User: A methionine offers its greasy side chain amid the valines and aspartates of a helical patch on bacterial large ribosomal subunit protein uL22. That patch is my target site, and my binder is a nanobody.

Target: MTATAALRHLRMSPRKLRPLCNEVRGKKVGDAVSFLMACRRKAAVPLLKLVRSAVANADRKGGVDVDNLYIRELLCDQGVTMKRWLTRAKGSASPILKRSSHLKVVLDEFTQ

Starting nanobody: QVQLQESGGGLVQAGGSLRLSCAASGNIRSLYNRGWYRQAPGKEREFVAAILSSGRLYYADSVKGRFTISRDNAKNTVYLQMNSLKPEDTAVYYCASVSLLYWGQGTQVTVSS

The two are predicted to dock like this:
């Protein structure tokens, strides 16, 4: 394991994040970053931030070729769900759920 | 000491073409994966294109079909051929490693209508 990064309490539901996590899990960092940078989905922004943080952590250790890193693990867990109330036209309220997520990435060197 | 140097920017009329170059020098083992990014005044820096050591290419939707990224391995130089230029393409164009750790100084591209 070369480096990790985490993003906790992200105000975005796992439902929007997991498809992109599945697309980039297992990729070399170059492919993952390029895919996320070309992707116009809002969920790509925090994932790119997460991956870039892990790359920077690996670079700070030294002795690592960052272009040879790959995403070994990418976890997207459900965080706290907050309730909000929407006033309906008939004088009653409906709940609105505000979901959150926790992200963790593990990078490793792709050797041999 | 890694250095990225862009060239080829300038002023061009809409519908015209430019070719940008990005030469890499120094300790360059981590610079085979390179990309182009641009920033217009008052806007966030955005992705344009990338070329990986595998040969795989990536493009932003806004430039697909108009821009072509390529590499000359012998010169360690990456190119961006920009065709059918629009005023919206006006920006400072930056070359960077795909890791986003190393950046060039940028070259101005201005597309007049």
């Amino acid at each position: 394991m070369t480096a990790t990064a985490a993003l906790r309490h992200l105000r975005m539901s796992p439902r929007k994040l997991r498809p992109l996590c599945n697309e980039v899990r297992g990729k070399k960092v170059g492919d993952a970053v390029s895919f996320l940078m070309a992707c116009r989905r809002k969920a790509a922004v925090p994932l790119l931030k997460l991956v870039r943080s892990a790359v920077a952590n690996a670079d700070r250790k030294g002795g690592v070729d960052v272009d040879n890193l790959y995403i070994r693990e990418l976890l997207c867990d459900q965080g706290v769900t907050m309730k909000r109330w929407l006033t309906r036209a008939k004088g009653s309220a409906s709940p609105i759920l505000k979901r959150s997520s926790h992200l963790k990435v593990v990078l490793d060197e792709f050797t041999q | 000491q890694v250095q990225l140097q862009e060239s080829g920017g300038g002023l061009v009329q809409a519908g015209g073409s430019l070719r940008l170059s990005c030469a890499a020098s120094g300790n360059i083992r981590s610079l085979y994966n390179r990309g182009w990014y641009r920033q217009a005044p008052g806007k966030e820096r955005e992705f344009v294109a990338a070329i990986l050591s595998s040969g795989r290419l990536y493009y932003a939707d806004s430039v697909k079909g108009r821009f072509t990224i390529s590499r000359d391995n012998a010169k360690n130089t990456v190119y961006l051929q920009m065709n059918s230029l629009k005023p919206e393409d006006t920006a400072v164009y930056y070359c960077a490693s795909v890791s986003l750790l190393y950046w060039g100084q940028g070259t101005q591209v201005t597309v007049s209508s």

How do they meet?

Expert: All structures and outcomes here are computed predictions, not laboratory measurements. Numbering is sequential along each chain, without an antibody scheme.

That methionine, target Met37, lies against the binder's framework residues Tyr37 and Phe47. In the binder's CDR2 loop, Leu52, Arg56 and Tyr58 gather around target Asp31. In CDR3, Val98 rests on target Gly30 and Val33, while Leu100 and Leu101 cover target Arg52, Val55, Asp59 and Val66. In CDR1, Asn33 meets target Asp67. This design is our first baseline.

User: What happens on mutating the binder's asparagine 33 to aspartate and tyrosine 58 to histidine?

Expert: Predicted affinity is lower, so the baseline stays. His58 keeps the hydrogen bond to target Asp31, but its smaller ring loses target Phe35. Asp33 gains a backbone hydrogen bond to target Asp67 while bringing like charges together. Either mutation could be responsible.

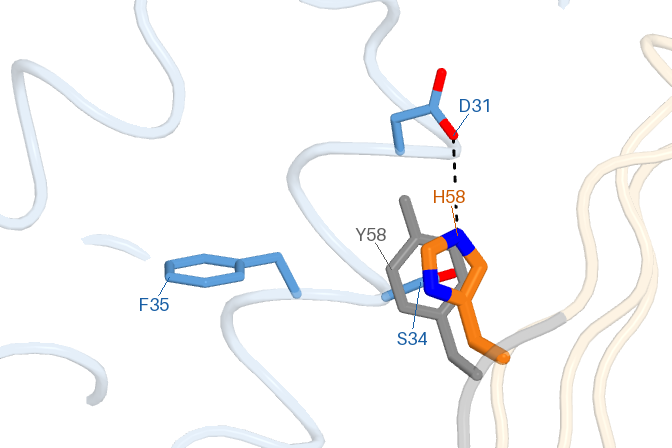
Tyrosine 58 to histidine, with the old side chain gray, the new one orange, and target Asp31, Ser34 and Phe35 blue. Each close-up shows one of several predicted models, with close polar atoms joined by dashes; the text goes by what most predictions agree on, which may be fewer bonds.

User: And serine 30 to arginine with serine 99 to leucine?

Expert: This mutant is computed to be favorable and becomes the baseline. Both serines only grazed the target. Now Arg30 forms a salt bridge with target Asp59, and Leu99 nestles against target Val29, Val33, Val66 and Asp67. Charge pairing and burial of nonpolar surface may both contribute.

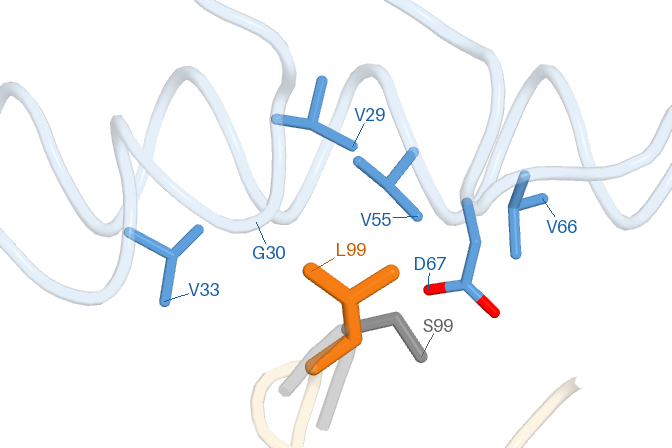
Serine 99 to leucine, with target Val29, Val33, Val66 and Asp67.

User: What about tyrosine 58 to tryptophan and leucine 100 to proline?

Expert: Predicted affinity is far lower. In the baseline, Tyr58 hydrogen-bonds to target Asp31, and Leu100 touches target Met37 and Arg52. The mutant cannot be placed reliably, so crowding by tryptophan or loop strain from proline is only a guess.

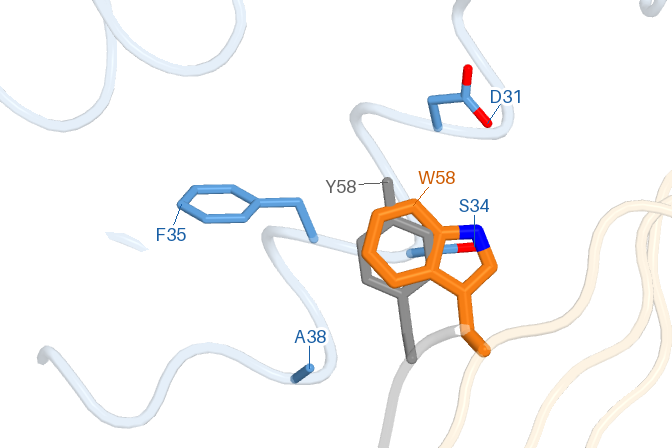
Tyrosine 58 to tryptophan, with target Asp31, Ser34, Phe35 and Ala38.

User: Tyrosine 32 to proline and asparagine 33 to serine?

Expert: The pair is computed to be strongly unfavorable. Neither old residue had much contact, and Ser33 actually gains a hydrogen bond to target Asp67, which Pro32 only brushes. However, binder Tyr58, Val98 and Leu100 lose target Phe35, Gly30 and Met37, respectively. Perhaps a reshaped CDR1 shifts the whole fit.

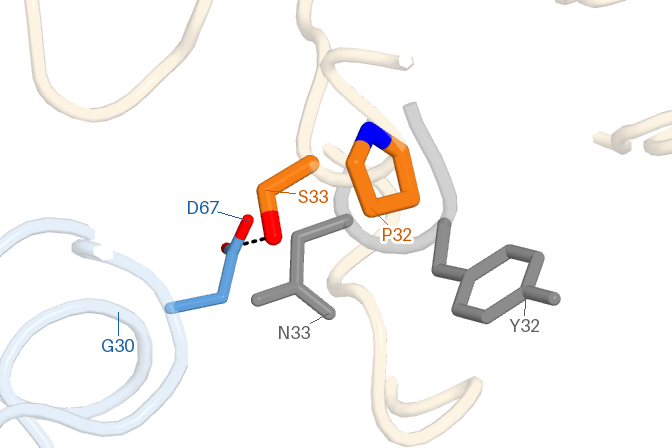
Asparagine 33 to serine and tyrosine 32 to proline, with target Gly30 and Asp67.

User: How about leucine 52 to proline and arginine 56 to serine?

Expert: Predicted affinity is higher, and both mutations carry forward. Pro52 keeps leucine's contacts with target Gly30 and Asp31 and adds Ser34. Ser56 gives up the salt bridge to target Asp31, but binder Tyr37 and Ser53 gain hydrogen bonds to target Arg52 and Asp67, respectively. Compact side chains may let CDR2 settle better against the helix.

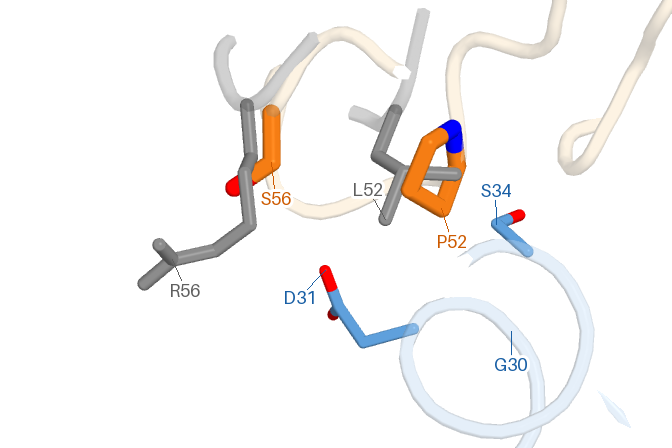
Leucine 52 to proline and arginine 56 to serine, with target Gly30, Asp31 and Ser34.

User: Serine 56 to aspartate with leucine 99 to tyrosine?

Expert: This mutant has much lower predicted affinity. Tyr99 retains leucine's valine contacts and adds a hydrogen bond to the backbone of target Gly30. Asp56, though, puts negative charge beside target Asp31, which loses its hydrogen bond with binder Tyr58. Repulsion, the bulkier ring, or both may be to blame.

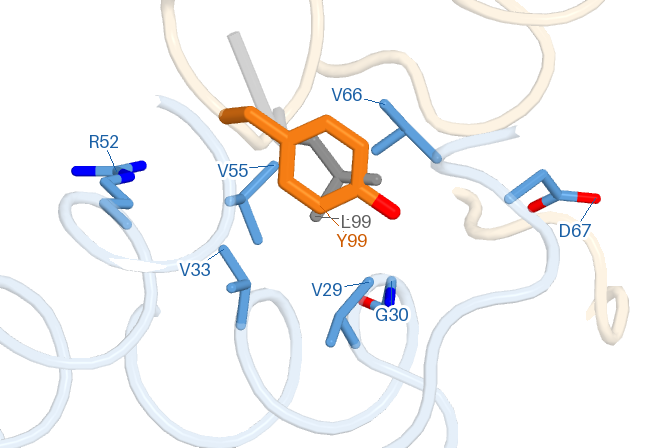
Leucine 99 to tyrosine, with target Val29, Gly30, Val33, Val55 and Val66.

User: What of arginine 30 to lysine and tyrosine 59 to leucine?

Expert: Predicted affinity is about the same, and the baseline stands. Lysine preserves the salt bridge to target Asp59, and binder position 59 skims target Ala38 either way. The salt bridge from binder Asp61 to target Arg40 disappears without evident net cost.

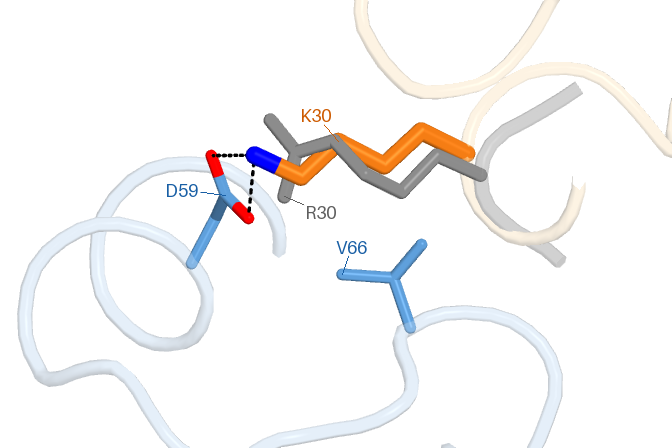
Arginine 30 to lysine, with target Asp59 and Val66.

User: And arginine 30 to lysine with alanine 50 to leucine?

Expert: That combination is computed to be highly unfavorable. Lys30 again pairs with target Asp59, so suspicion falls on Leu50. It presses on target Ser34, which alanine hardly reached, and binder Tyr58 loses its hydrogen bond to target Asp31. The added bulk may wedge the surfaces apart.

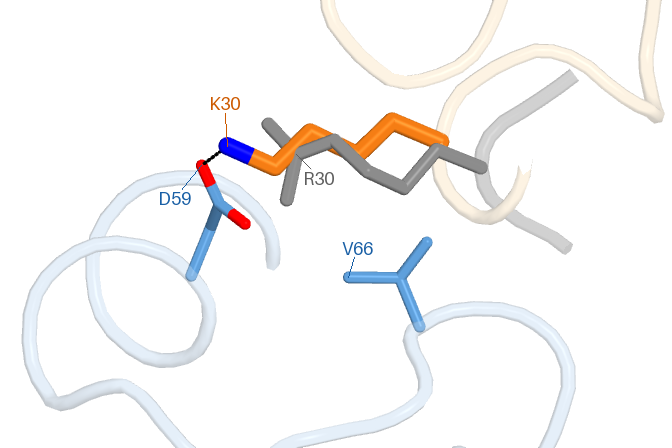
Arginine 30 to lysine in this mutant, with target Asp59 and Val66.

User: Leucine 100 to isoleucine and leucine 101 to glycine?

Expert: The computed effect is neutral, so neither is kept. Ile100 loosens leucine's contact with target Asp59, and Gly101 lets go of target Arg52. These CDR3 side chains seem to contribute little despite touching the target.

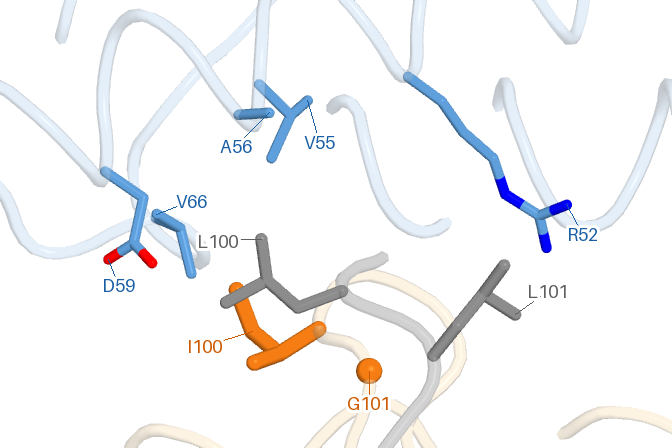
Leucine 100 to isoleucine and leucine 101 to glycine, with target Arg52, Val55 and Asp59.

User: What do serine 54 to lysine and tyrosine 59 to arginine do?

Expert: They leave predicted affinity far lower. Ser54 hydrogen-bonded to target Asp31, whereas Lys54 finds no stable partner. Arg59, like tyrosine, scarcely reaches target Ala38. Binder Ser53 also switches its hydrogen bond from target Asp67 to Asp31. Positive charge near an acidic site apparently needs suitable geometry to help.

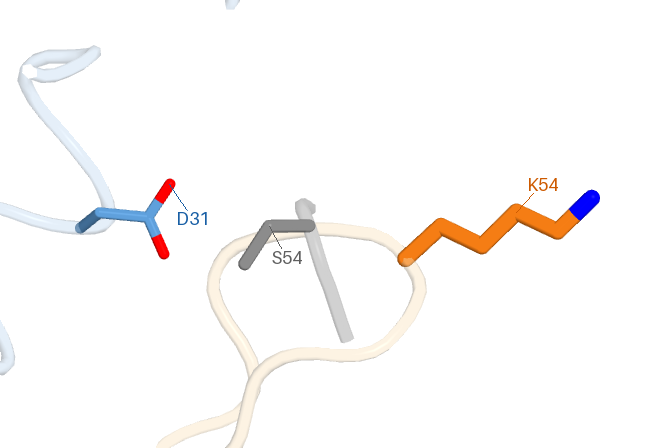
Serine 54 to lysine, with target Asp31.

User: Tyrosine 58 to asparagine and leucine 101 to aspartate?

Expert: Together they are computed to be very unfavorable. Asn58 touches target Ser34 and Ala38 but loses the Asp31 hydrogen bond and the Phe35 contact. Asp101 leaves target Arg52. Since glycine was tolerated at 101, the missing tyrosine is the likelier cause, though the new charge may matter.

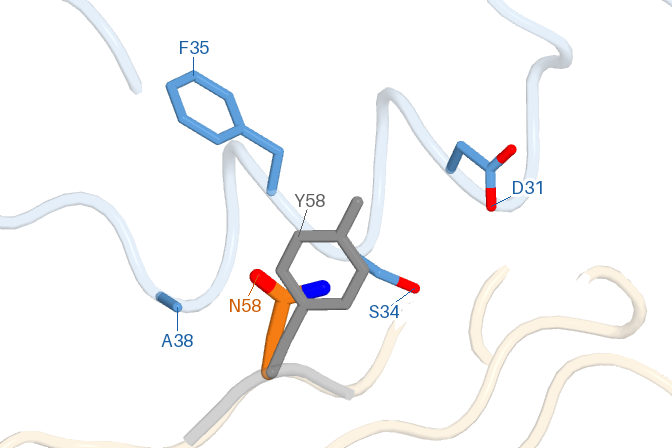
Tyrosine 58 to asparagine, with target Asp31, Ser34, Phe35 and Ala38.

User: How do tyrosine 32 to leucine and tyrosine 58 to proline fare?

Expert: Predicted affinity is much lower. Leu32 engages target Asp67 more closely, including a backbone hydrogen bond. But of Tyr58's target partners, Pro58 keeps only Ser34, and binder Pro52 slips off target Gly30 and Asp31, suggesting a disturbed CDR2.

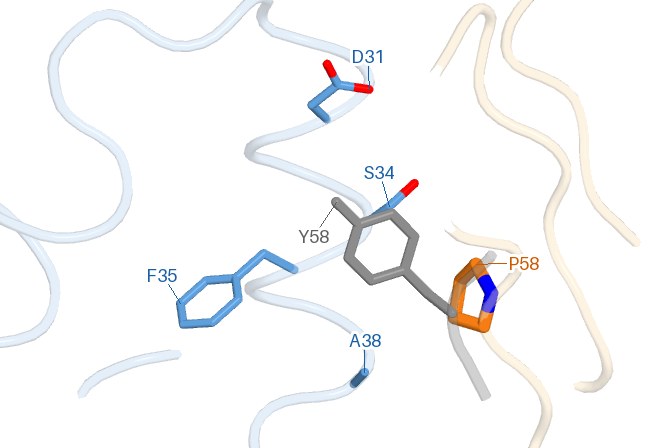
Tyrosine 58 to proline, with target Asp31, Ser34, Phe35 and Ala38.

User: Serine 56 to glutamate with leucine 101 to alanine?

Expert: Predicted affinity hardly moves, and the baseline remains. Ala101 drops the contact with target Arg52. Glu56, like serine, only grazes target Asp31. Its longer side chain may hold the charge farther away than aspartate could.

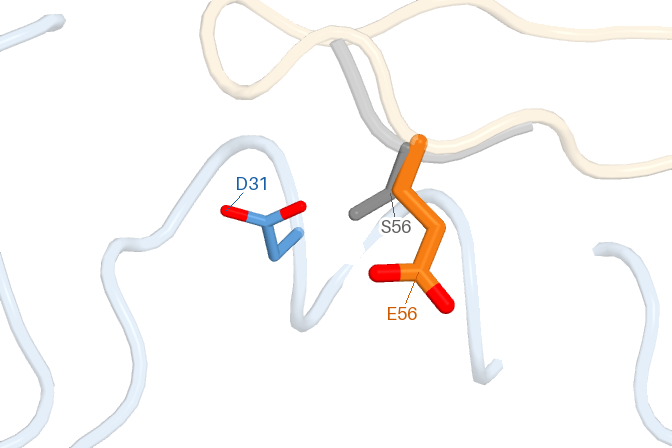
Serine 56 to glutamate, with target Asp31.

User: What about arginine 29 to glutamate and arginine 30 to glutamate?

Expert: The mutant is computed to be roughly neutral and is not adopted. Arg29's salt bridges to target Asp65 and Asp67 vanish, as does Arg30's to target Asp59, and both glutamates sit near like charges. New backbone hydrogen bonds from binder Leu31 and Tyr32 to target Asp67 might compensate, but the contacts do not really explain this tolerance.

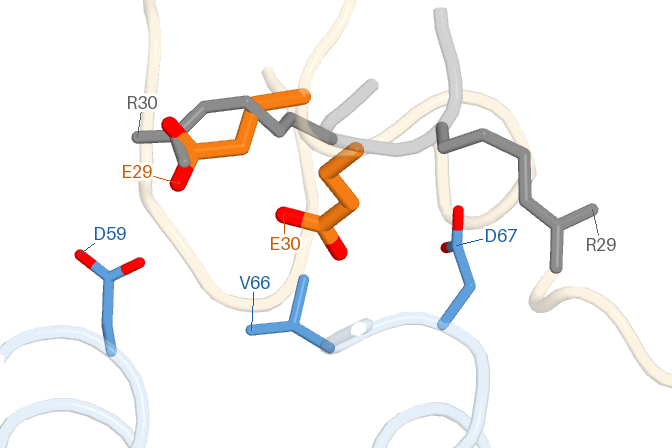
Arginine 29 to glutamate and arginine 30 to glutamate, with the old binder overlaid on the new pose beside target Asp59, Val66 and Asp67.

User: Tyrosine 32 to aspartate and alanine 50 to tyrosine?

Expert: Here predicted affinity is far lower. Both old residues made only glancing contact. Asp32 gains a backbone hydrogen bond to target Asp67 but approaches its negative charge. Tyr50 reaches target Ser34 and the Gly30 backbone, while binder Tyr37 loses target Met37 and Arg52. Bulk at 50 is again a suspect, alongside repulsion.

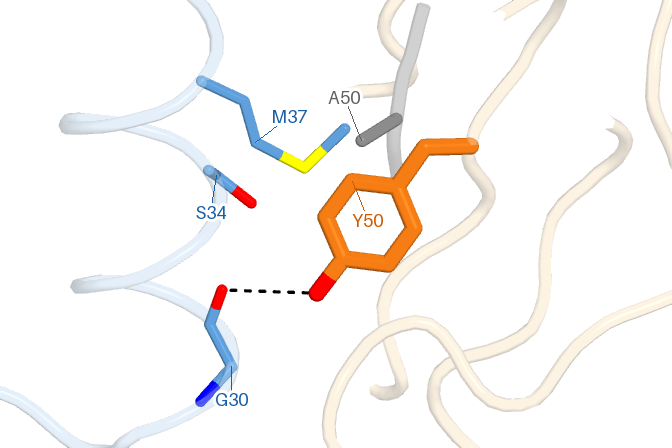
Alanine 50 to tyrosine, with target Gly30, Ser34 and Met37.

User: And asparagine 33 to serine with valine 98 to isoleucine?

Expert: This pair is computed to be favorable, giving a new baseline. Ser33 keeps the hydrogen bond to target Asp67 but leaves Gly30. Ile98 retains valine's contacts with target Val33 and Met37 and its backbone hydrogen bond to Arg52. Binder Arg30 adds packing against target Asp59, and binder Ser53 and Leu99 against target Asp67, although Ser53 loses its hydrogen bond. The fit may be snugger, but neither mutation can be credited alone. Ser33's presence here suggests that proline drove its earlier setback.

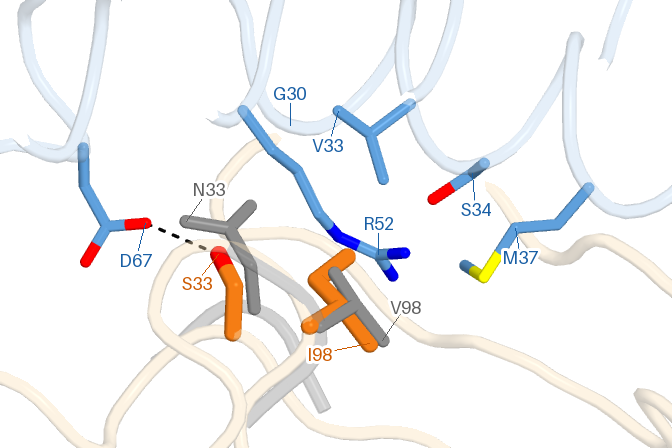
Valine 98 to isoleucine and asparagine 33 to serine, with target Val33, Met37, Arg52 and Asp67.

User: Proline 52 to isoleucine and tyrosine 59 to glycine?

Expert: Predicted affinity is sharply lower. Ile52 holds target Gly30 and Asp31 but loses Ser34, and binder Ser54 no longer hydrogen-bonds to target Asp31. Gly59 loses a faint contact with target Ala38. Removing proline and adding glycine could each loosen CDR2.

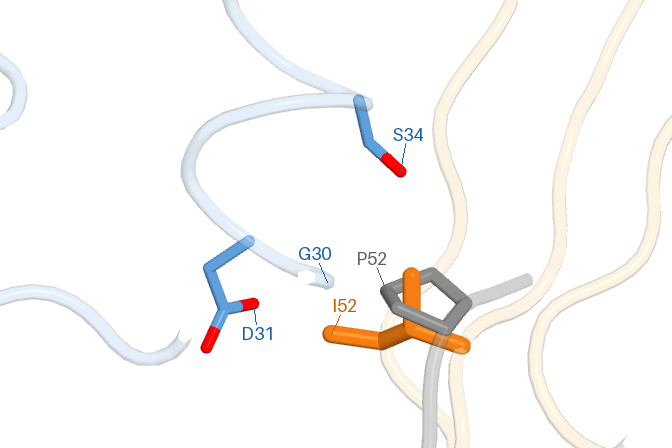
Proline 52 to isoleucine, with target Gly30, Asp31 and Ser34.

User: What about serine 53 to asparagine and tyrosine 58 to leucine?

Expert: This is computed to be strongly unfavorable. Asn53 rests on target Asp67 as serine did. Leu58, lacking a ring and hydroxyl, abandons target Asp31, Ser34 and Phe35 for Met37 and Ala38. Binder Tyr37 and Phe47 lose contacts there, possibly displaced by the leucine.

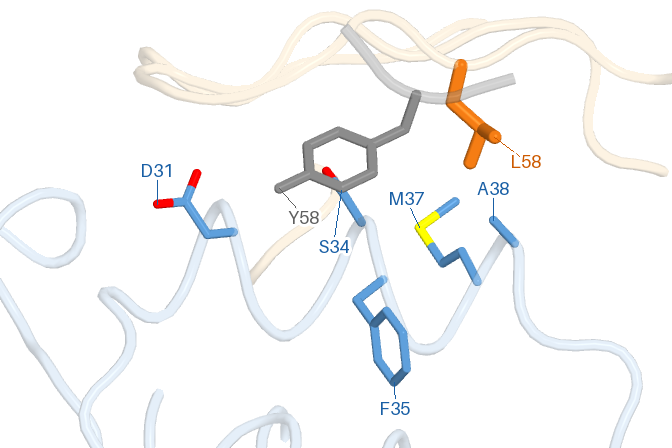
Tyrosine 58 to leucine, with target Asp31, Ser34, Phe35, Met37 and Ala38.

User: Which design is best overall?

Expert: It combines serine 30 to arginine, asparagine 33 to serine, leucine 52 to proline, arginine 56 to serine, valine 98 to isoleucine and serine 99 to leucine. Its predicted affinity is far higher than the starting design's, and its interface is modelled with confidence.

Final nanobody: QVQLQESGGGLVQAGGSLRLSCAASGNIRRLYSRGWYRQAPGKEREFVAAIPSSGSLYYADSVKGRFTISRDNAKNTVYLQMNSLKPEDTAVYYCASILLLYWGQGTQVTVSS

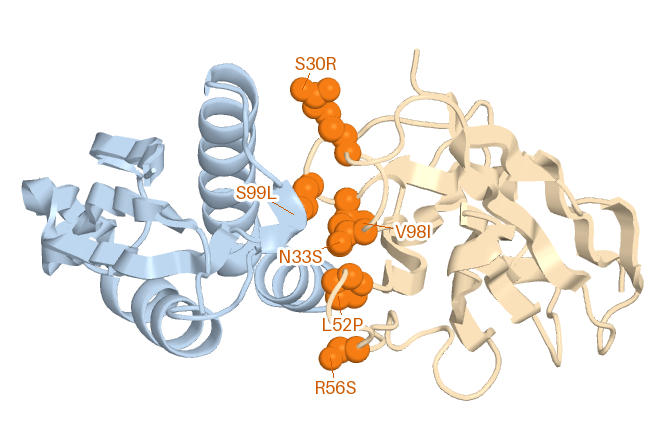
The whole final complex, with the target pale blue, the binder pale orange, and side chains that differ from the start as orange spheres.

User: So what does this target want from a binder?

Expert: The predictions favor nonpolar cover for its helices, edged with hydrogen bonds to its aspartates. Binder Ile98 and Leu99 supply aliphatic side chains around target Val33, while binder Tyr37 and Phe47 lay aromatic rings on target Met37.

Binder Tyr58 appears central, reaching target Asp31 while lying along Ser34 and Phe35. Every mutant replacing it has lower predicted affinity, though each carries a second mutation. Nearby, the favored binder has small Ala50, rigid Pro52 and a short hydrogen-bonding Ser54. Binder Ser33 plays a similar role at target Asp67.

Binder Arg30 pairs with target Asp59, but that charge seems dispensable, and binder position 101 tolerates small residues. The paired mutations suggest avoiding bulk at binder positions 50 and 99, lysine at 54, proline at 32 or 100, and aspartate at 32, 33 or 56, where it faces the target's own acids.